Biochemist: A lone tryptophan sits in the helical site on our target, a DUF3240 domain-containing protein from Gammaproteobacteria.

The target sequence is: MMLLTIIAPPAMEEVLVDWLLTQADITGFTSQAANGHGSGHEMSLSEQVTGRRSQITFWIELENKMAESILAELKQGFSGSGLHYWMVPLLNSGTI

The starting 64-residue minibinder is: SEEREQLEFLLRRYEALLKRARAQYRKVEKEDSPDKEERLAKLERRIAKFKEKIAELKRQIAAQ

Backbone model:
Amino acid sequence: MMLLTIIAPPAMEEVLVDWLLTQADITGFTSQAANGHGSGHEMSLSEQVTGRRSQITFWIELENKMAESILAELKQGFSGSGLHYWMVPLLNSGTI
Amino acid sequence: SEEREQLEFLLRRYEALLKRARAQYRKVEKEDSPDKEERLAKLERRIAKFKEKIAELKRQIAAQ
């Protein structure tokens, strides 16, 4: 199993949810509102006042055999959207 | 404008999603599977949602 994490602007939240729901190999995922911190250059007026970049973080479990194709589709379909991502292998996952 | 460009980007994404959902519907229609009706109903709901999102985005773009 792999964990795919996507950092997205709020404007991309709904389309990413809809895209993920079309993926037969994704049984579920979690999204959460978050604040980004750092040297980002494109901030709204509100973000400039607070020093925080609004973002949505997605946490997506993927089977190893599907990780490459899902990532390739994400890159192809959402190129230039401002998404940031990483993947980490999971030592274990499950439901108790 | 930046707002218009973002709306047009989203419109293209939903148009691609609609195209995929329609293709998936046609594929499932031809299958003989135990949960065919449930899968088609789910795809119909997605198609309807994507059509509605496309119409909404077009209205927002026209209001720019």

What are we judging its mutations on?

Structural biologist: Structures and outcomes alike are computed, with no measurements behind them.

Biochemist: The first step is F50N with K53Q, in binder helix 2. Phe50 rests against target Asp18 and Thr22, and Lys53 forms a salt bridge with target Glu14. Is the binder stickier?

Structural biologist: No, it is predicted to be far less sticky. No reliable binding arrangement emerges, perhaps because aromatic packing and a charge pair vanish together.

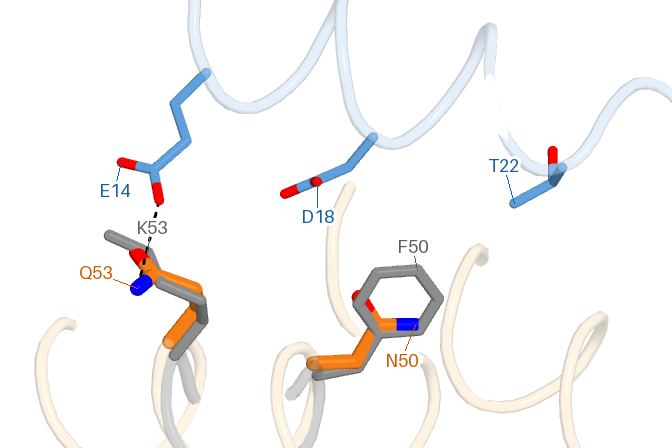
F50N and K53Q are shown with old side chains gray, new ones orange, and target Glu14, Asp18 and Thr22 blue. The close-ups each come from a single predicted structure, whose polar contacts are dashed; the text follows the consensus of the predictions, so the two can differ.

Biochemist: How would you classify Y14R with F50D? Tyr14, in helix 1, touches target Val15 and hydrogen-bonds to target Asp18, which Phe50 also covers.

Structural biologist: Predicted binding decreases. Arg14 forms a salt bridge with target Asp18, but Asp50 makes no lasting contact, and binder Leu10 leaves target Val15. A carboxylate probably sits poorly near the acidic Asp18.

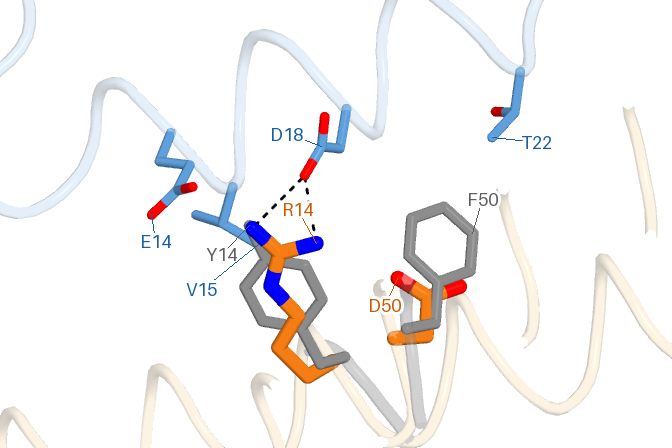
Y14R and F50D are shown with target Glu14, Val15, Asp18 and Thr22.

Biochemist: Do K19A and R46L damage the interface? Lys19 has no stable target contact, while Arg46, in helix 2, hydrogen-bonds to the backbone of target Leu21.

Structural biologist: No, predicted binding benefits, and both carry forward. Leu46 packs against target Leu21, a plausible hydrophobic match, though its effect isn't isolated. Binder Arg20 gains a hydrogen bond to target Gln23, and binder Gln24 and Lys42 bond to the backbones of target Thr22 and Leu21, respectively.

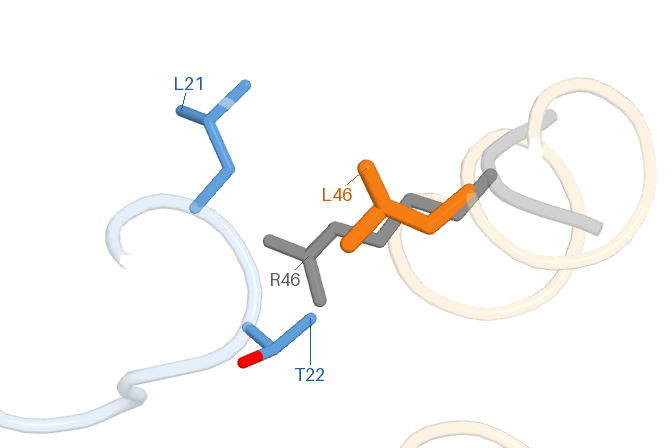
R46L is shown beside target Leu21 and Thr22.

Biochemist: Are F9R and L17P harmful or helpful? In helix 1, Phe9 lies against target Met12 and Ser81, and Leu17 against target Asp18 and that tryptophan, Trp19.

Structural biologist: Very harmful, the prediction says, with no convincing placement for the binder. Proline probably disrupts the helix, while arginine brings charge to a largely nonpolar patch.

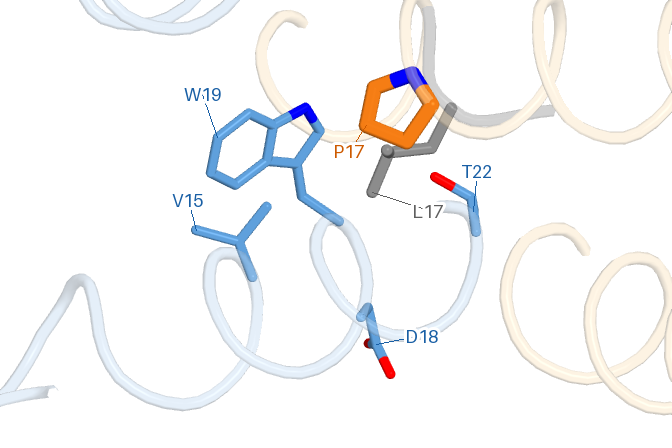
L17P is shown with target Val15, Asp18, Trp19 and Thr22.

Biochemist: Do R13Y and L46A improve complementarity? Arg13, in helix 1, contacts target Val15, Gly77 and Phe78, hydrogen-bonding to the glycine's backbone. Leu46 covers target Leu21.

Structural biologist: No, modelled binding worsens greatly. Tyr13 meets target Met12 and Phe78 without that backbone bond, and Ala46 only grazes target Thr22. Binder Arg20 and Gln24 also lose hydrogen bonds. Alanine seems too short to cover Leu21.

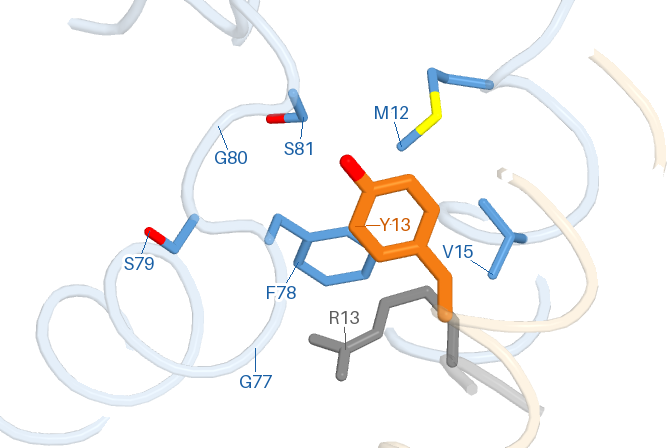
R13Y is shown with target Met12, Val15, Gly77 and Phe78.

Biochemist: Gln6, early in helix 1, just brushes target Ala11. After Q6L, does the binder bind more or less avidly?

Structural biologist: More avidly, by prediction, so Q6L joins the best design so far. Leu6 settles against target Ala11, whose methyl group probably suits a nonpolar neighbour better than an amide.

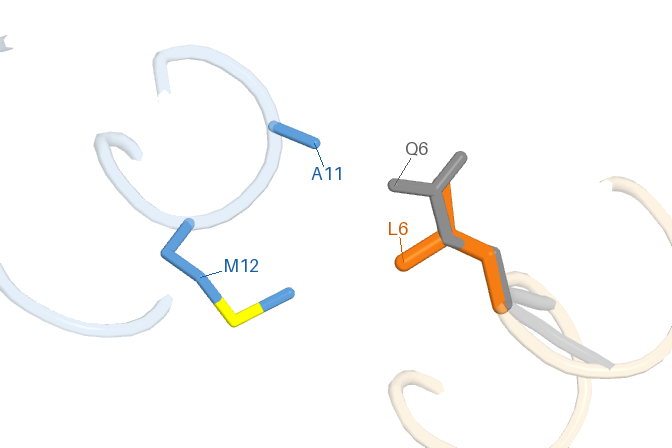
Q6L is shown beside target Ala11 and Met12.

Biochemist: Do L6I and Y14H make it stickier? Leu6 has that Ala11 contact, and Tyr14 engages target Val15 and Asp18.

Structural biologist: No, much less sticky in the model. Ile6 scarcely reaches target Ala11, perhaps because it branches differently. His14 keeps tyrosine's contacts, hydrogen bond included, but binder Lys42 loses its bond to target Leu21, and binder Lys49 its packing against target Asp18.

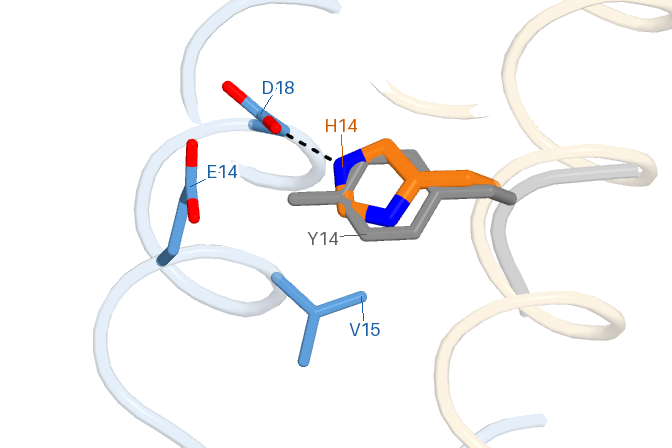
Y14H is shown with target Glu14, Val15 and Asp18.

Biochemist: Classify R13L with Y14T. Arg13 still spans target Val15, Gly77 and Phe78, and Tyr14 target Val15 and Asp18.

Structural biologist: Computed binding decreases sharply, leaving no trustworthy complex. Threonine may be too short to replace tyrosine, though this step can't separate the mutations.

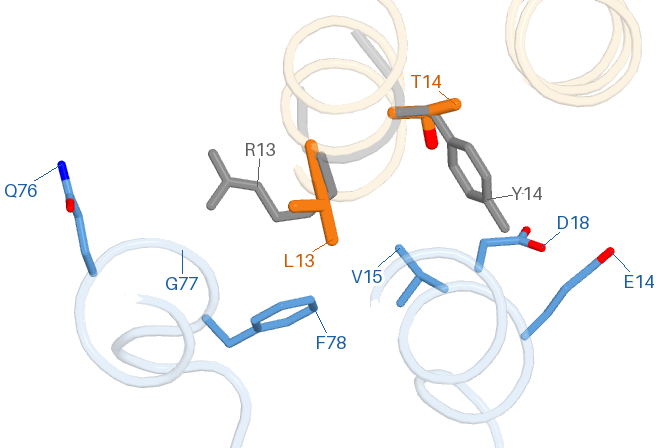
R13L and Y14T are shown with target Val15, Asp18, Gly77 and Phe78.

Biochemist: Do R13V and R20K damage the interface? Arg13 has those same contacts, while Arg20, along helix 1, hydrogen-bonds to target Gln23 and pairs with target Glu73.

Structural biologist: No, binding is expected to benefit, and both are kept. Val13 packs against target Val15 and Phe78, so the Gly77 bond looks dispensable. Lys20 retains arginine's partners and, like binder Leu17, gains contact with target Thr22, which binder Phe50 releases. Compact valine may suit its nonpolar neighbours, but either mutation could be responsible.

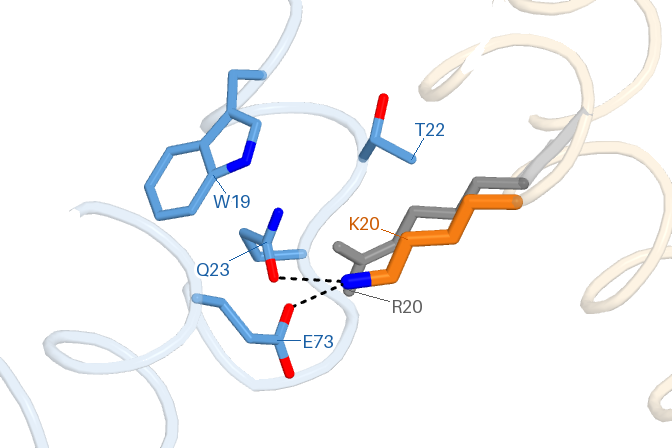
R20K is shown with target Trp19, Thr22, Gln23 and Glu73.

Biochemist: Are Y14F and K20G harmful or helpful? Tyr14 hydrogen-bonds to target Asp18, and Lys20 reaches target Thr22, Gln23 and Glu73.

Structural biologist: Very harmful in the prediction, which can't place the binder with confidence. Phenylalanine lacks the bonding hydroxyl, while glycine removes a charge and may loosen the helix.

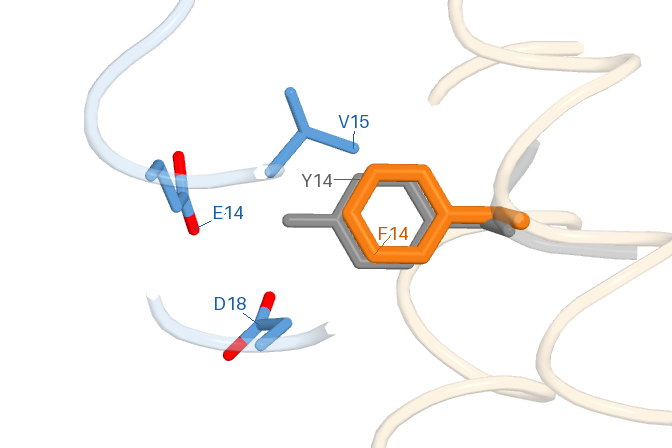
Y14F is shown with target Glu14, Val15 and Asp18.

Biochemist: Does Y14A alone improve complementarity where Tyr14 meets target Val15 and Asp18?

Structural biologist: No, predicted binding worsens greatly. Ala14 has no persistent contact, and contacts shift elsewhere along both binder helices. Tyrosine's combination of packing and hydrogen bonding appears to anchor the interface.

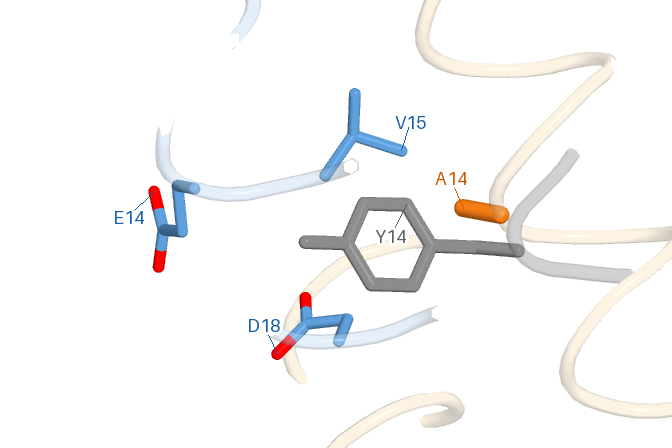
Y14A is shown with target Glu14, Val15 and Asp18.

Biochemist: Lys42, in helix 2, hydrogen-bonds to the backbone of target Leu21. After K42I, is binding more or less avid?

Structural biologist: Less avid, the model suggests. Ile42 doesn't hold on to the target, presumably because its shorter, nonpolar side chain can't donate that bond.

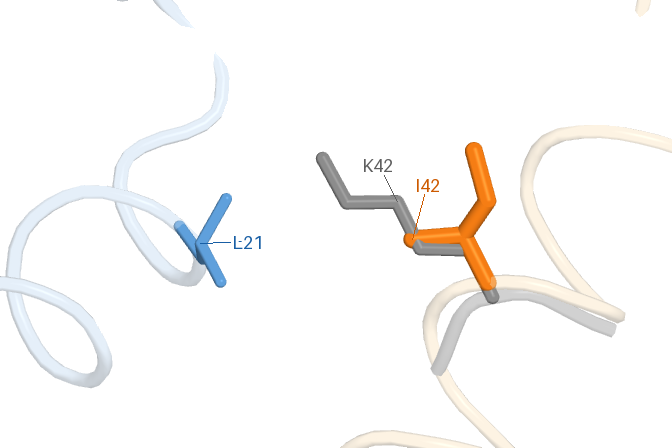
K42I is shown beside target Leu21.

Biochemist: Do L10K and K20L make the binder stickier? Leu10, in helix 1, rests on target Val15, and Lys20 meets target Thr22, Gln23 and Glu73.

Structural biologist: No, it is predicted to be less sticky. Lys10 hydrogen-bonds to the backbone of target Ala11 instead, Leu20 keeps only Thr22, and binder Lys49 loses its salt bridge to target Glu14. The new bond probably can't repay those losses.

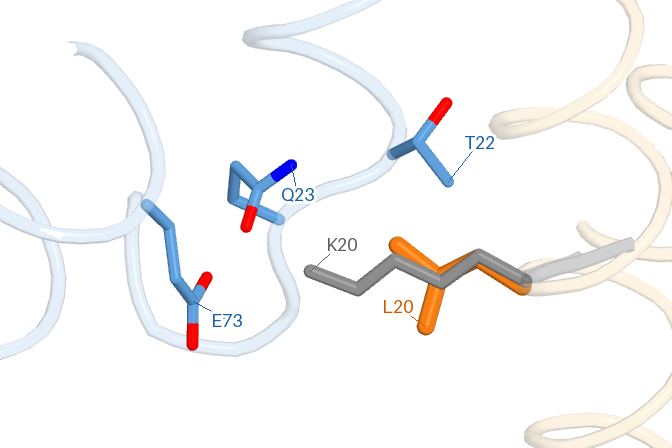
K20L is shown with target Thr22, Gln23 and Glu73.

Biochemist: Classify K42L with F50R. Lys42 bonds to target Leu21, and Phe50 lies against target Asp18.

Structural biologist: Modelled binding decreases steeply, with no dependable docking. Arginine could in principle pair with Asp18, but that apparently can't make up for losing the ring and lysine's backbone bond.

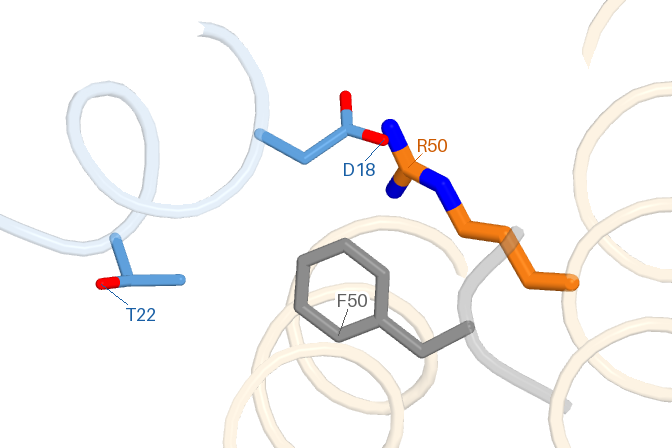
F50R is shown beside target Asp18 and Thr22.

Biochemist: Do K20R and K49Y damage the interface? Lys20 contacts target Thr22, Gln23 and Glu73, while Lys49, in helix 2, forms salt bridges with target Glu14 and Asp18.

Structural biologist: Yes, predicted binding suffers badly. Arg20 keeps only Glu73, and Tyr49 touches and hydrogen-bonds to Asp18. Binder Gln24, Lys42 and Leu46 let go of target Thr22 and Leu21. Losing a positive charge beside the acidic pair may contribute.

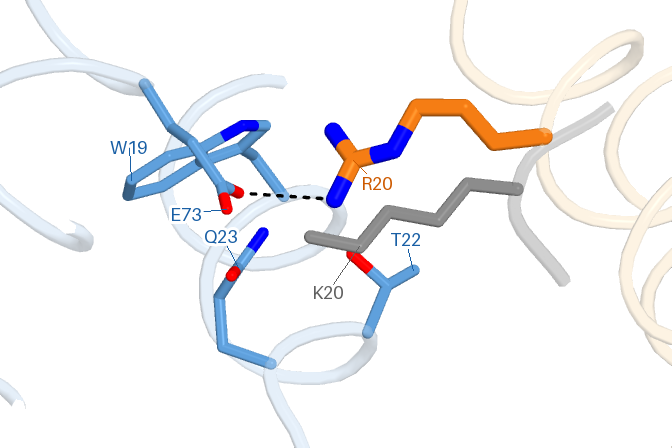
K20R is shown with target Trp19, Thr22, Gln23 and Glu73.

Biochemist: Are F9S and F50N harmful or helpful? Phe9 nestles against target Met12, Phe78 and Ser81, and Phe50 against target Asp18.

Structural biologist: Very harmful, as computed. Ser9 only skims target Met12, Gly80 and Ser81, Asn50 has no stable partner, and binder Tyr14 loses target Asp18. Small polar side chains probably can't fill the space the rings leave.

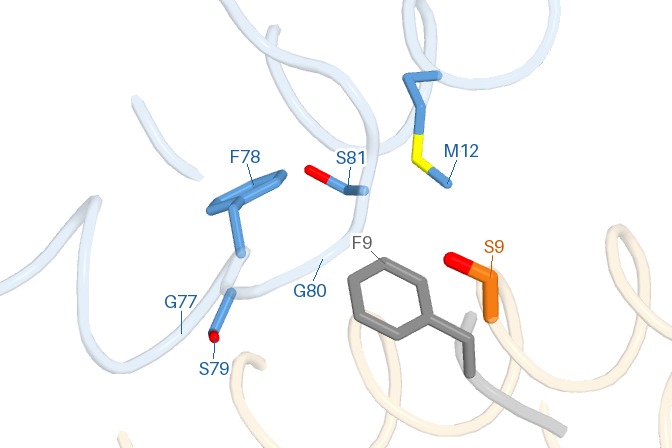
F9S is shown with target Met12, Phe78, Gly80 and Ser81.

Biochemist: Does F9S with K20Y improve complementarity? Phe9 occupies that same patch, and Lys20 engages target Thr22, Gln23 and Glu73.

Structural biologist: No, expected binding is far worse. Ser9 makes no lasting contact, Tyr20 keeps only Thr22, and binder Gln24 loses its backbone bond there. Lost hydrophobic packing and lost charge pairing may both matter.

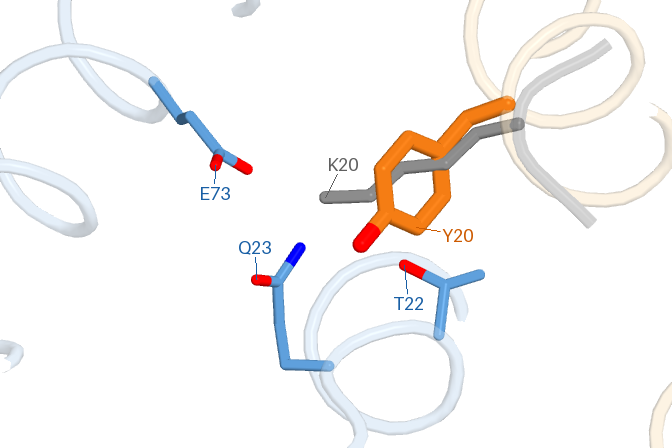
K20Y is shown with target Thr22, Gln23 and Glu73.

Biochemist: After K49Y alone, replacing the lysine that bridges target Glu14 and Asp18, is binding more or less avid?

Structural biologist: Far less avid, by prediction. Tyr49 again touches and hydrogen-bonds to Asp18, while binder Gln24 and Lys42 lose their bonds to the target backbone. So this mutation does harm without K20R, probably because a neutral ring can't balance the two carboxylates.

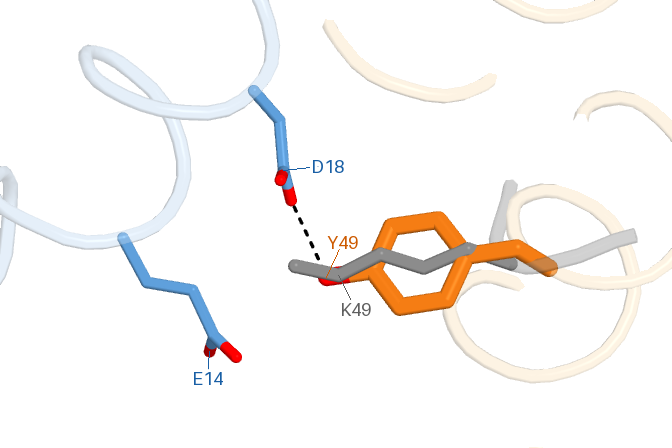
K49Y is shown beside target Glu14 and Asp18.

Biochemist: Do K20R and L46R make it stickier? Lys20 touches target Thr22, Gln23 and Glu73, and Leu46 covers target Leu21.

Structural biologist: No, it is modelled as less sticky than the best design so far. Arg20 keeps Gln23 and Glu73 but loses Thr22. Arg46 contacts target Thr22 and bonds to the backbone of target Leu21, while binder Lys42 loses its bond there. Arginine may simply displace that lysine while sacrificing leucine's packing.

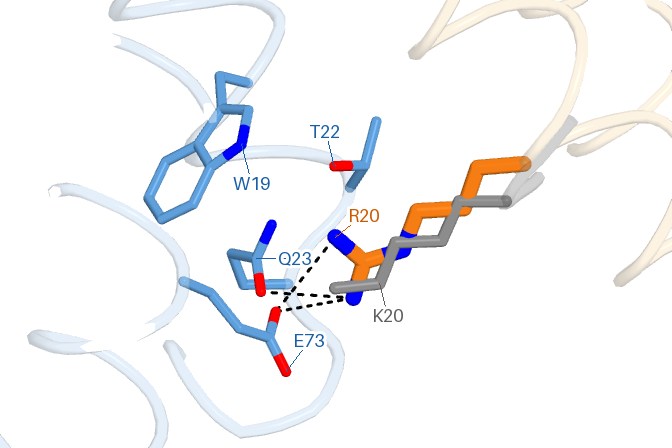
K20R is shown with target Trp19, Thr22, Gln23 and Glu73.

Biochemist: Which design is best overall?

Structural biologist: The one carrying Q6L, R13V, K19A, R20K and R46L. It is predicted to bind far better than the start, with a confidently modelled interface.

Its sequence is: SEERELLEFLLRVYEALLAKARAQYRKVEKEDSPDKEERLAKLERLIAKFKEKIAELKRQIAAQ

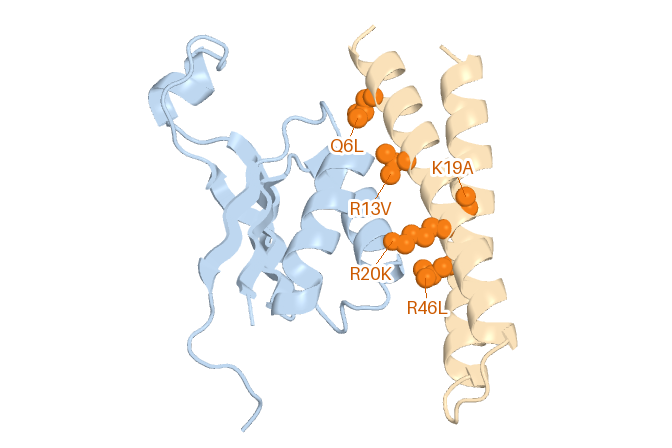
The final complex is shown with the target pale blue, the binder pale orange, and side chains that differ from the start as orange spheres.

Biochemist: What does this target want from a binder?

Structural biologist: The predictions favor a nonpolar face on helix 1, with binder Phe9, Leu10, Val13 and Leu17 covering target Met12, Val15, Trp19 and Phe78, and binder Tyr14 hydrogen-bonding to target Asp18. Leucine is also favored at binder position 6, although its contact with target Ala11 doesn't persist in the final model.

On helix 2, they favor Leu46 against target Leu21 and Phe50 against target Asp18, though both are changed only alongside other mutations. Around this packing they favor binder lysines: Lys49 for target Glu14 and Asp18, Lys53 for target Glu14, Lys20 for target Gln23 and Glu73, and Lys42 for the backbone of target Leu21. Binder Gln24 adds a bond to the backbone of target Thr22.

The clearest things to avoid, judging from single mutations, are trimming Tyr14 to alanine, swapping Lys49 for a neutral ring and making Lys42 nonpolar. Paired mutations also argue against polar or charged replacements for the binder's Phe9 and Phe50, an uncharged position 20, and proline or glycine within helix 1.